# Side-chain requirements of a minibinder for an integron gene cassette protein

The target was an integron gene cassette protein from Gammaproteobacteria, and the sequence used may represent one domain of it.

Target sequence: MSISLFLEVEVGSSFEAVLQALDSIQVAYSDDLDKLQGYLPASNTGFGFRIVEPSEAVVAEGLEAEWRMGLLGSFHFRASGFECAWEEICRFIKRYAAVCESRFVLSFQFESIYAARFEQDLIFPDPAAP

Its binding site consisted mainly of β-strands and adjoining loops, with aromatic, polar and charged side chains. The binder was a helical miniprotein of 89 residues.

Starting binder: MKKRGYKDDFYNFFFPENLSNIEDEDKKKEIEYIIKRVEKLLKEGKNKNLIFRLLQLLSVLFAYSKEPLPDEYKEFLKLKEIYEKQIKQ

Predicted starting complex, target first:
Amino acid sequence: MSISLFLEVEVGSSFEAVLQALDSIQVAYSDDLDKLQGYLPASNTGFGFRIVEPSEAVVAEGLEAEWRMGLLGSFHFRASGFECAWEEICRFIKRYAAVCESRFVLSFQFESIYAARFEQDLIFPDPAAP
Amino acid sequence: MKKRGYKDDFYNFFFPENLSNIEDEDKKKEIEYIIKRVEKLLKEGKNKNLIFRLLQLLSVLFAYSKEPLPDEYKEFLKLKEIYEKQIKQ
């Protein structure tokens, strides 16, 4: 099965912090129109980011976030390559969290939360539950 | 359609357009999973933004599948129609 993870980021965020995080992990990308896309080099995970305007309620299921989403990212990879993809995605998330203060949630298809910043701390809940 | 809205964004892509590095069989399994999830959400009659994003994901997965997946595509069109009727005013 292929896996799609979605990163919902608080409104007011721009591509600037995303680009800094990608540059910090030496990822090549394409910046065309109102979207940003590329592949993570080790896992060949596909990624894309776009600004969401007007802002929306956070979509991740079961989350009653007080903040609104203004930037949406996605990551696509094979389930058989999960370990390598997750390592690369975690590197991006850690760099992203270091270069901005935006709140965010990373989820499996807006269902299970894999990483989040609800206030100030980056957390990685256990994503492995069946 | 001249309106700007989430319906006009239905086929809008927000990740790499080329998923050819993912086998069609892996994408088919993801499509099947999402179809079941959308069916459940539509029956519950809530989370319209979630349903919209899942339908967008389905449209991207179909667009980057080499095989047509006719049974899955018919179900997708059915779910999309139900969703669109639920959001009409």
């Amino acid at each position: 099965m292929s896996i799609s993870l979605f990163l919902e980021v608080e409104v007011g965020s721009s591509f600037e912090a995303v680009l800094q995080a990608l540059d910090s992990i030496q990822v090549a990308y394409s910046d065309d129109l109102d979207k940003l896309q590329g592949y993570l080099p080790a896992s060949n995970t596909g990624f894309g980011f776009r600004i969401v305007e007007p802002s929306e309620a956070v979509v991740a299921e079961g989350l009653e976030a007080e903040w609104r989403m203004g930037l949406l990212g996605s990551f696509h990879f094979r389930a058989s390559g999960f370990e390598c993809a997750w390592e690369e995605i975690c590197r991006f998330i850690k760099r992203y969290a270091a270069v901005c203060e935006s709140r965010f949630v990373l989820s499996f298809q807006f269902e299970s939360i894999y990483a989040a910043r609800f206030e100030q701390d980056l957390i990685f809940p256990d994503p492995a539950a069946p | 359609m001249k309106k700007r809205g989430y319906k006009d964004d239905f086929y809008n892509f927000f990740f790499p357009e080329n998923l050819s590095n993912i086998e069609d069989e892996d994408k088919k399994k993801e499509i099947e999973y999402i179809i079941k999830r959308v069916e459940k959400l539509l029956k519950e009659g809530k989370n319209k933004n979630l349903i919209f994003r899942l339908l967008q994901l389905l449209s991207v997965l179909f667009a980057y599948s080499k095989e047509p997946l006719p049974d899955e595509y018919k179900e997708f069109l059915k779910l999309k129609e139900i969703y669109e009727k639920q959001i009409k005013q």

All target–binder complexes were modelled, so the structures and the outcomes drawn from them are predictions, not measurements. Each step applied one or more substitutions to the best design so far and was judged against it.

## 1. E30Q

Binder E30, in helix 2, hydrogen-bonded to target S2, S4 and Q109. Its replacement by glutamine was predicted to be helpful and was carried forward. Q30 kept these partners, though not the bond to the S4 backbone, and binder R37 gained a bond to the target F110 backbone. A neutral amide probably suited these uncharged groups because it can both donate and accept hydrogen bonds without burying a charge.

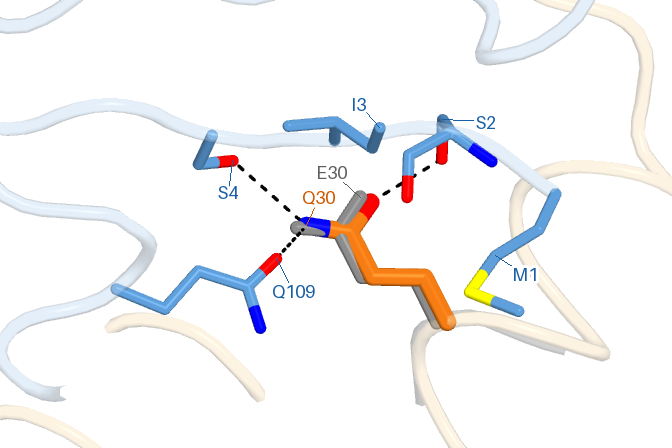
E30Q near target S2, S4 and Q109, with the old side chain in gray, the new one in orange and target residues in blue. Dashes in these pictures mark polar contacts in a single prediction; a bond that most other predictions lack is treated as absent in the text.

## 2. E17M, D26P, Q30A and L54K

Binder E17 bonded through its backbone to target Y39, D26 engaged target M1, S2 and R78, Q30 held its polar network, and L54 grazed target Q109 and F110. The variant underperformed severely in silico, yielding no reliable binding arrangement. Proline lacks a backbone NH and alanine cannot form side-chain hydrogen bonds, so positions 26 and 30 were plausible, though unseparated, causes.

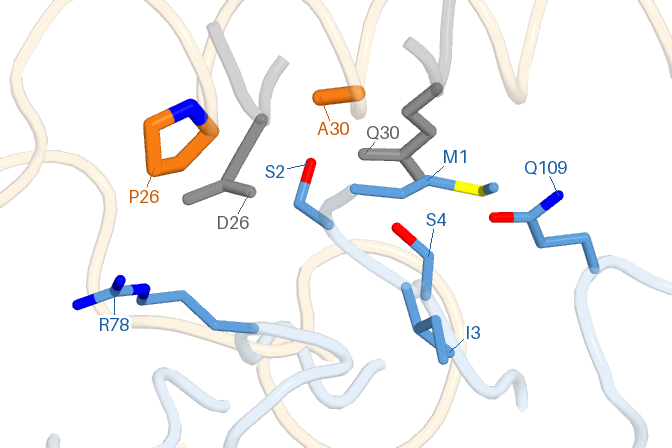
Q30A and D26P, laid onto the earlier pose, near target M1, S2, S4, R78 and Q109.

## 3. K27A

Binder K27, in helix 2, only brushed target S2. Alanine here was predicted to be harmful. A27 made no lasting contact, the binder shifted, and neighbouring D26 lost hydrogen bonds to the target M1 and S2 backbone. The lysine's own contacts did not explain this result.

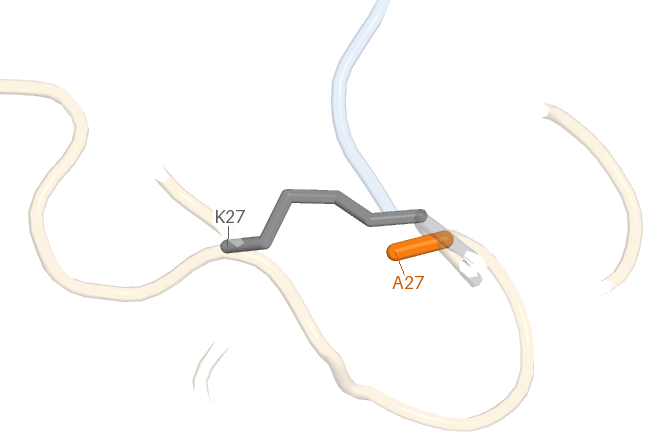
K27A, with the old binder laid onto the new pose and no target residue close enough to be drawn.

## 4. P16F, E17M, S20P and S65T

In the loop after helix 1, binder P16 had no regular partner, E17 bonded to target Y39, and S20 lightly touched that tyrosine. Binder S65 had no steady contact either. This combination outperformed the best design so far in silico, and all four substitutions were kept.

In a shifted pose, F16 lay against target G48, F49, R50, L72, G73 and S74. M17 reached target F6 and H76, P20 met target Y39, G46 and H76, and T65 remained unengaged. Glycines leave room on a sheet for a large ring, so the loop probably gained by covering this surface, although no single substitution could be credited.

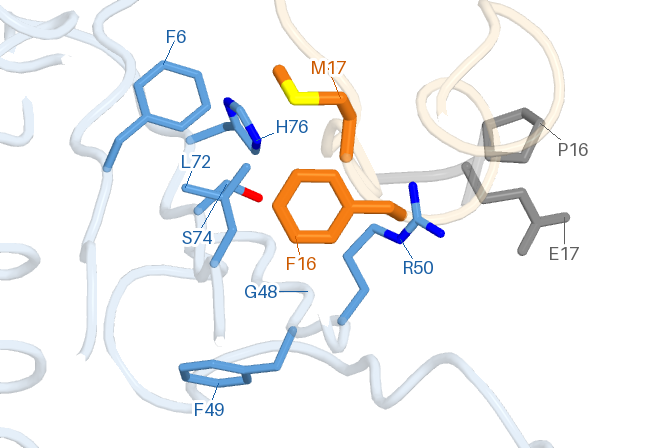
P16F and E17M, with the old binder laid onto the new pose, near target F6, G48, R50, L72 and H76.

## 5. Q30E

Binder Q30 bonded to target S2, S4 and Q109 and rested against S2 and I3. Restoring glutamate was predicted to be very harmful, and the complex could no longer be modelled with confidence. The starting design had accommodated E30, so the size of the penalty apparently depended on context, but both comparisons favoured the neutral amide.

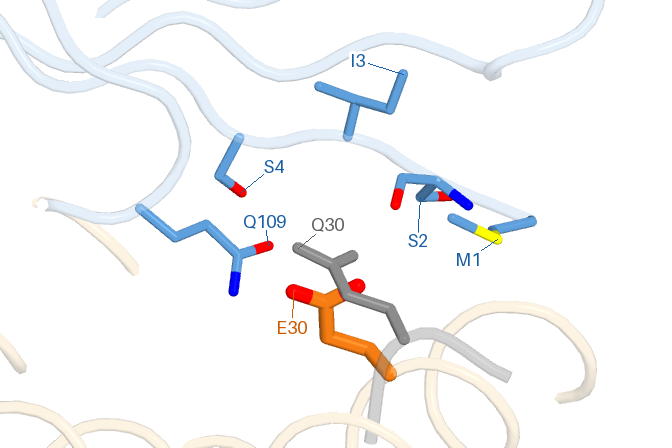
Q30E near target S2, I3, S4 and Q109.

## 6. Y33Q, R37K and L57H

In helix 2, binder Y33 contacted target F108 and bonded to E111, while binder R37 formed salt bridges with target E61 and E111 and bonded to the Q109 and F110 backbone. Binder L57, in helix 3, lay against target S4 and F6. Together the substitutions underperformed by a wide margin in silico.

Q33 touched only target M1, and K37 retained only target E111. H57 stayed on target F6 and bonded to S4. The likely cost was the thinned network around target E111, since lysine cannot bridge as many acceptors as arginine.

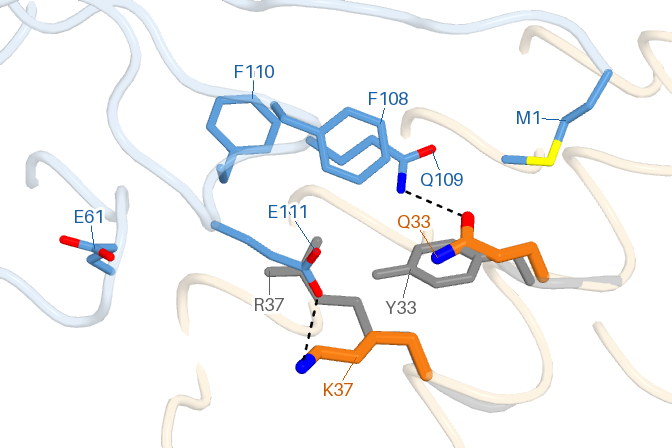
R37K and Y33Q near target E61, F108, F110 and E111.

## 7. N18P, L19V and F52K

Binder N18 hydrogen-bonded to target Y39 and the G38 and F47 backbone, L19 touched target H76, and F52 in helix 3 had no regular partner. The set was predicted to be helpful and became the best design so far.

P18 sat against target Q37, G46 and F47, V19 grazed target Y39, and K52 made no steady contact. Binder F13 gained contacts with target R50 and V52. Proline may have stiffened the loop enough to repay the lost hydrogen bonds, but its contribution was not isolated.

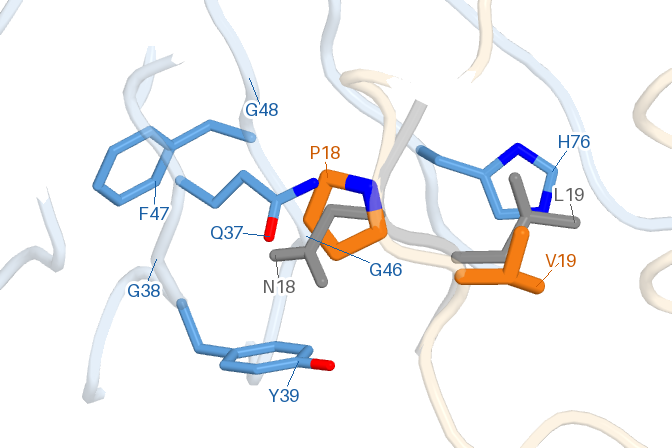
N18P and L19V near target Q37, Y39, G46, F47 and H76.

## 8. F14E, D26E and N49P

Binder F14, in helix 1, lay against target F6, L72 and F110. D26 engaged target M1, S2 and R78, and N49 in helix 3 skimmed target A57 and V59. In silico, the variant underperformed. E14 left the hydrophobic patch and paired with target R50, close to the like charge of E56. E26 kept the salt bridge but lost some hydrogen bonding, and P49 remained peripheral. Lost aromatic packing was a likely contributor.

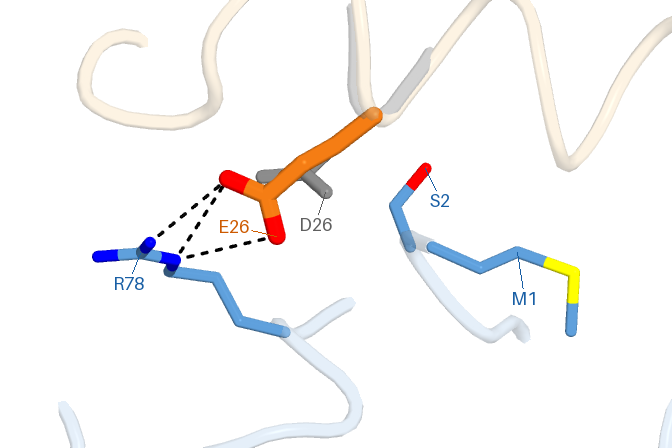
D26E near target M1, S2 and R78.

## 9. N49D

Binder N49 made only glancing contact with target A57 and V59. Aspartate was predicted to be harmless but offered no clear gain, so it was not retained. D49 touched the same residues just as lightly, suggesting that this edge position could tolerate a charge.

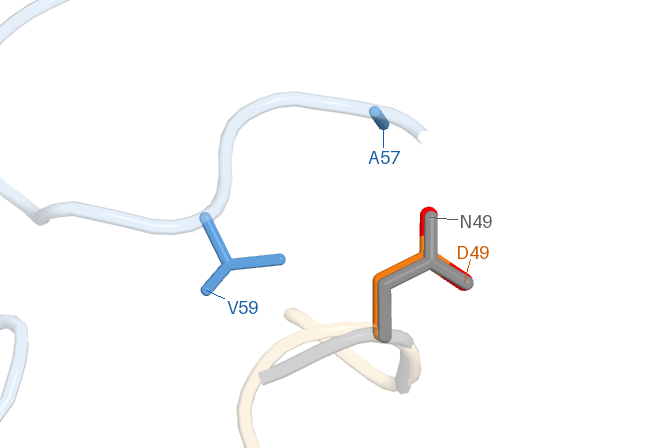
N49D near target A57 and V59.

## 10. R53Q

Binder R53, in helix 3, formed a salt bridge with target E56 and lay across V59 and F110. The prediction for glutamine was strongly harmful. Q53 kept the hydrophobic contacts but offered E56 only a neutral hydrogen bond, and binder F13 and F14 lost some of their contacts. Arginine's combination of charge, reach and a broad planar tip probably mattered here.

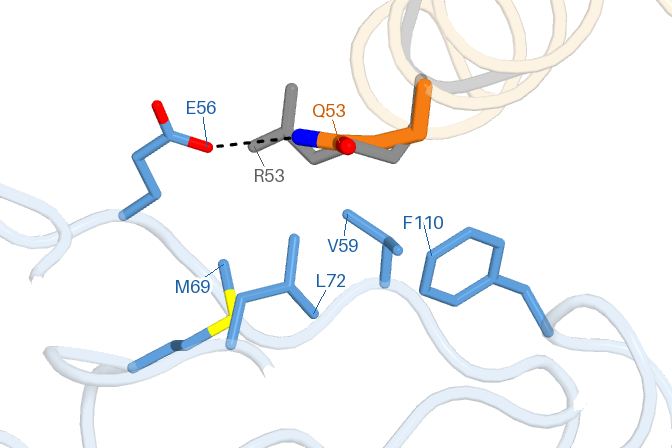
R53Q near target E56, V59 and F110.

## 11. I22V, K29H and L50I

Binder I22, in the loop, contacted target S2, F77 and R78. K29 touched target M1, and L50 in helix 3 met target V59, E61 and F110. These substitutions underperformed in silico. V22 and H29 kept their partners, but I50 lost target F110, and in the shifted pose binder F16 left target G48 and F49. Small changes in shape may have unseated the loop.

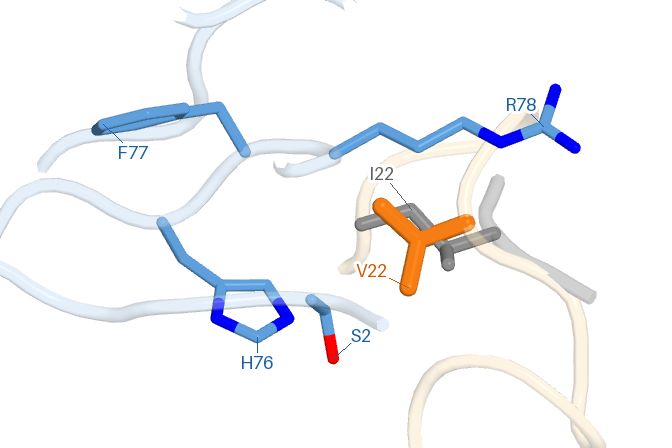
I22V near target S2, F77 and R78.

## 12. P20V, I22V, Y33K and R53V

Binder P20 rested on target H76, I22 on target S2, F77 and R78, Y33 on target M1, F108 and E111, and R53 on target E56, V59 and F110. Replacing all four was predicted to be highly harmful. The binder adopted a different pose, with V20 and K33 disengaged and V22 just reaching target S2. V53 retained hydrophobic contacts but could not pair with target E56, a probable cost given step 10.

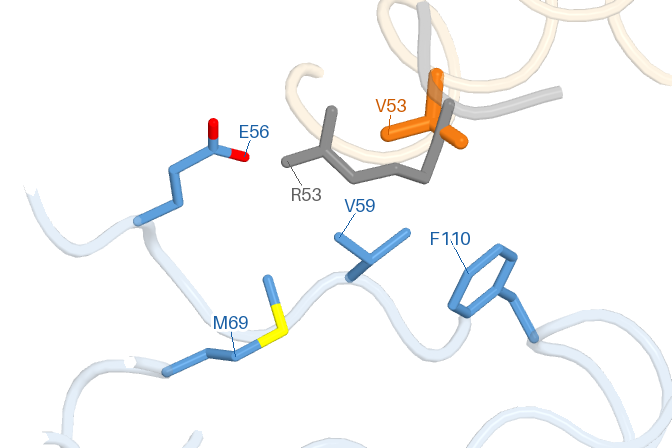
R53V near target E56, V59 and F110.

## 13. F14E

This step changed only binder F14, the ring contacting target F6, L72 and F110. The glutamate variant underperformed in silico. E14 merely brushed target K35, the pose shifted, and binder F13 and F16 lost backbone hydrogen bonds. A carboxylate presumably could not replace a ring on this nonpolar patch, which could also account for step 8.

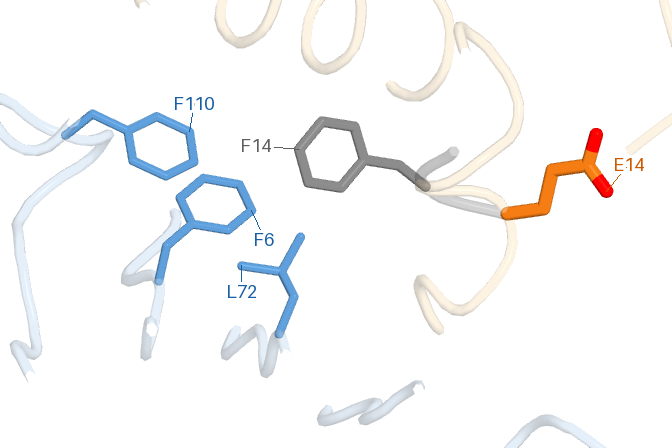
F14E near target F6, L72 and F110.

## 14. F16Y, D26R, R37L and L50I

Binder F16 covered the sheet around target G48, D26 paired with target R78, R37 with target E61 and E111, and L50 lay on target V59 and F110. The combination was predicted to be severely harmful, and no dependable complex emerged. R26 would bring a like charge toward target R78, and L37 could not satisfy the glutamates. Either might have been responsible, leaving the effect of tyrosine unknown.

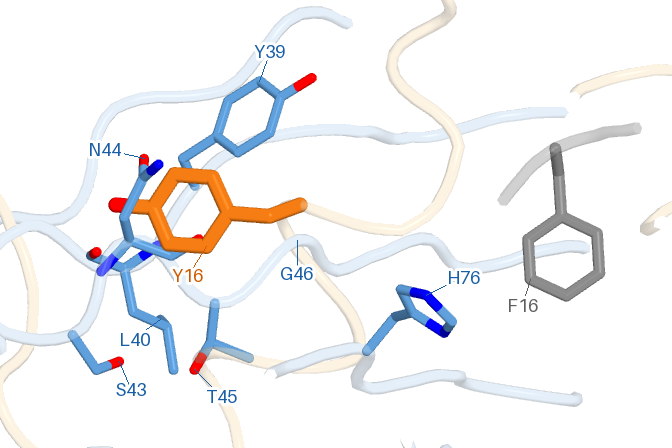
F16Y, laid onto the earlier pose, near target Y39, N44, G46 and H76.

## 15. P18S, V19N and P20L

Binder P18 contacted target Q37, G46 and F47, V19 skimmed target Y39, and P20 met target H76. The altered loop underperformed in silico. S18 and N19 formed backbone hydrogen bonds with target Y39, and N19 also bonded to the target N44 and H76 backbone. L20 hardly engaged, however, and binder F16 lost target G48 and F49. The added bonds apparently did not offset poorer packing, perhaps because the loop was looser without its prolines.

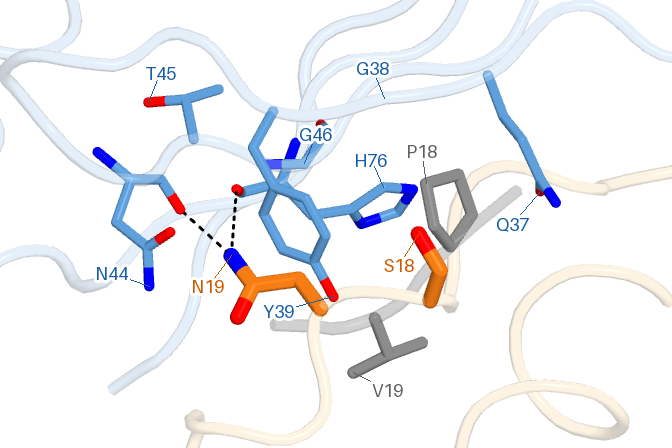
P18S and V19N near target Q37, Y39, N44 and H76.

## 16. F13D, F16G and P18N

Binder F13, in helix 1, lay against target R50, V52 and L72, while F16 and P18 covered the neighbouring sheet. Changing them was predicted to be harmful. D13 formed salt bridges with target K35 and R50, and N18 bonded to target G38 and Y39, but G16 kept only a backbone bond to target Q37. Polar gains again seemed insufficient to replace nonpolar coverage.

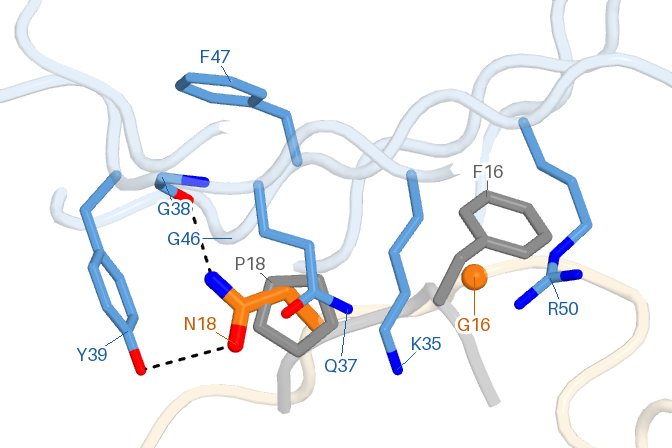
P18N and F16G near target K35, Q37, G38, Y39 and R50.

## 17. K27W, R53K and L61A

Binder K27 brushed target S2, R53 engaged target E56, V59 and F110, and L61 in helix 3 had no regular partner. This variant fell far short, underperforming heavily in silico. K53 preserved the salt bridge but lost target V59, the pose shifted, and neither W27 nor A61 made steady contact. Lysine may have fitted less well than arginine, although position 27 had also been sensitive in step 3.

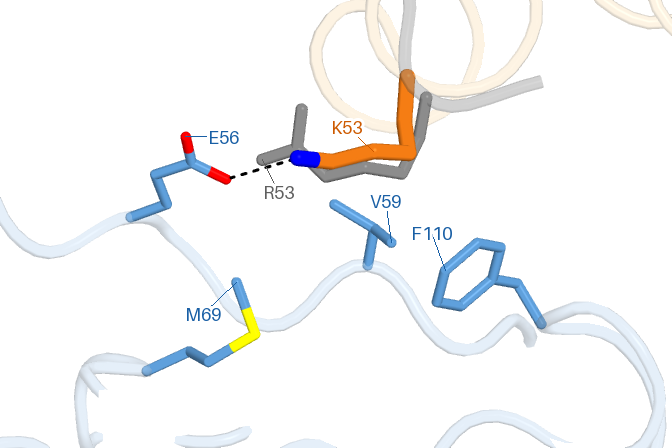
R53K near target E56, V59 and F110.

## 18. F14M, I22L and R53K

Binder F14 contacted target F6, L72 and F110, I22 met target S2, F77 and R78, and R53 paired with target E56. Although conservative, the substitutions were predicted to be harmful. M14 only grazed target L72, and L22 lost target F77. K53 kept all of the arginine's partners, so the poorer fit of the hydrophobic replacements was a plausible explanation, without excluding a cost from lysine.

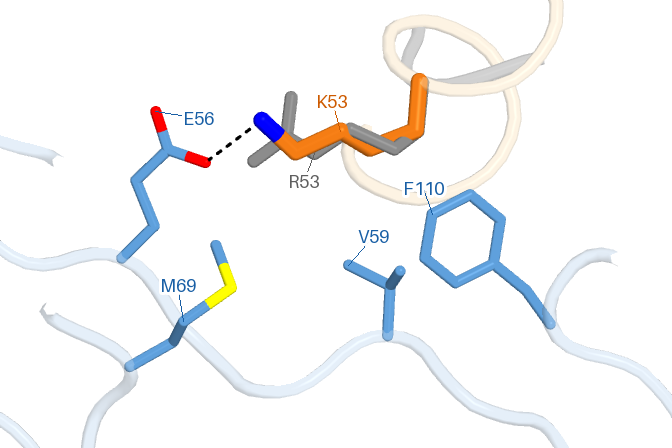
R53K near target E56, V59, M69 and F110.

## The final design and what the target favours

The best design overall came from step 7 and carried P16F, E17M, N18P, L19V, S20P, E30Q, F52K and S65T. It greatly outperformed the starting binder in silico, and its interface was modelled with confidence.

Final binder: MKKRGYKDDFYNFFFFMPVPNIEDEDKKKQIEYIIKRVEKLLKEGKNKNLIKRLLQLLSVLFAYTKEPLPDEYKEFLKLKEIYEKQIKQ

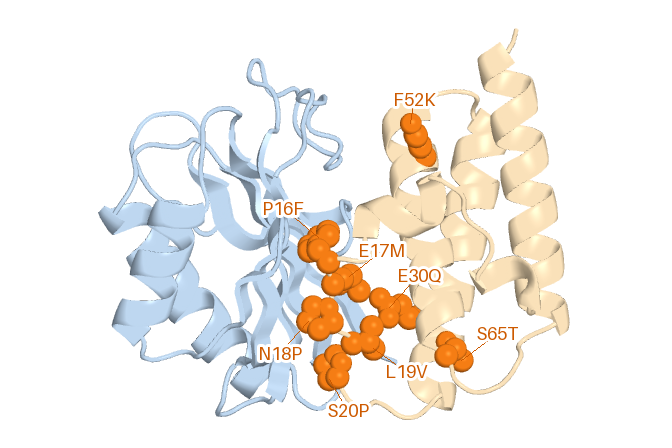
The final complex, with the target in pale blue, the binder in pale orange and side chains that differ from the start as orange spheres.

The predictions favoured nonpolar coverage of the sheet: binder F14 on target F6, L72 and F110, with F13 beside target R50 and V52, and F16 over target G48. Binder M17, P18, P20 and I22 extended this surface toward target F47, H76 and F77, and binder L50 and L57 added contacts from helix 3. Of these, only position 14 was tested alone.

The favoured polar contacts were specific: neutral Q30 against target S2, S4 and Q109, and R53 beside target E56, both supported by single substitutions. Grouped changes also supported keeping binder D26 at target M1, S2 and R78, and binder Y33 and R37 around target E111. Binder position 49 tolerated aspartate, whereas K27 was best retained despite its slight contact.

The predictions argued against a carboxylate at binder position 14 or 30, against losing the arginine at 53, and against trading the loop's rings and prolines for additional hydrogen bonds or salt bridges.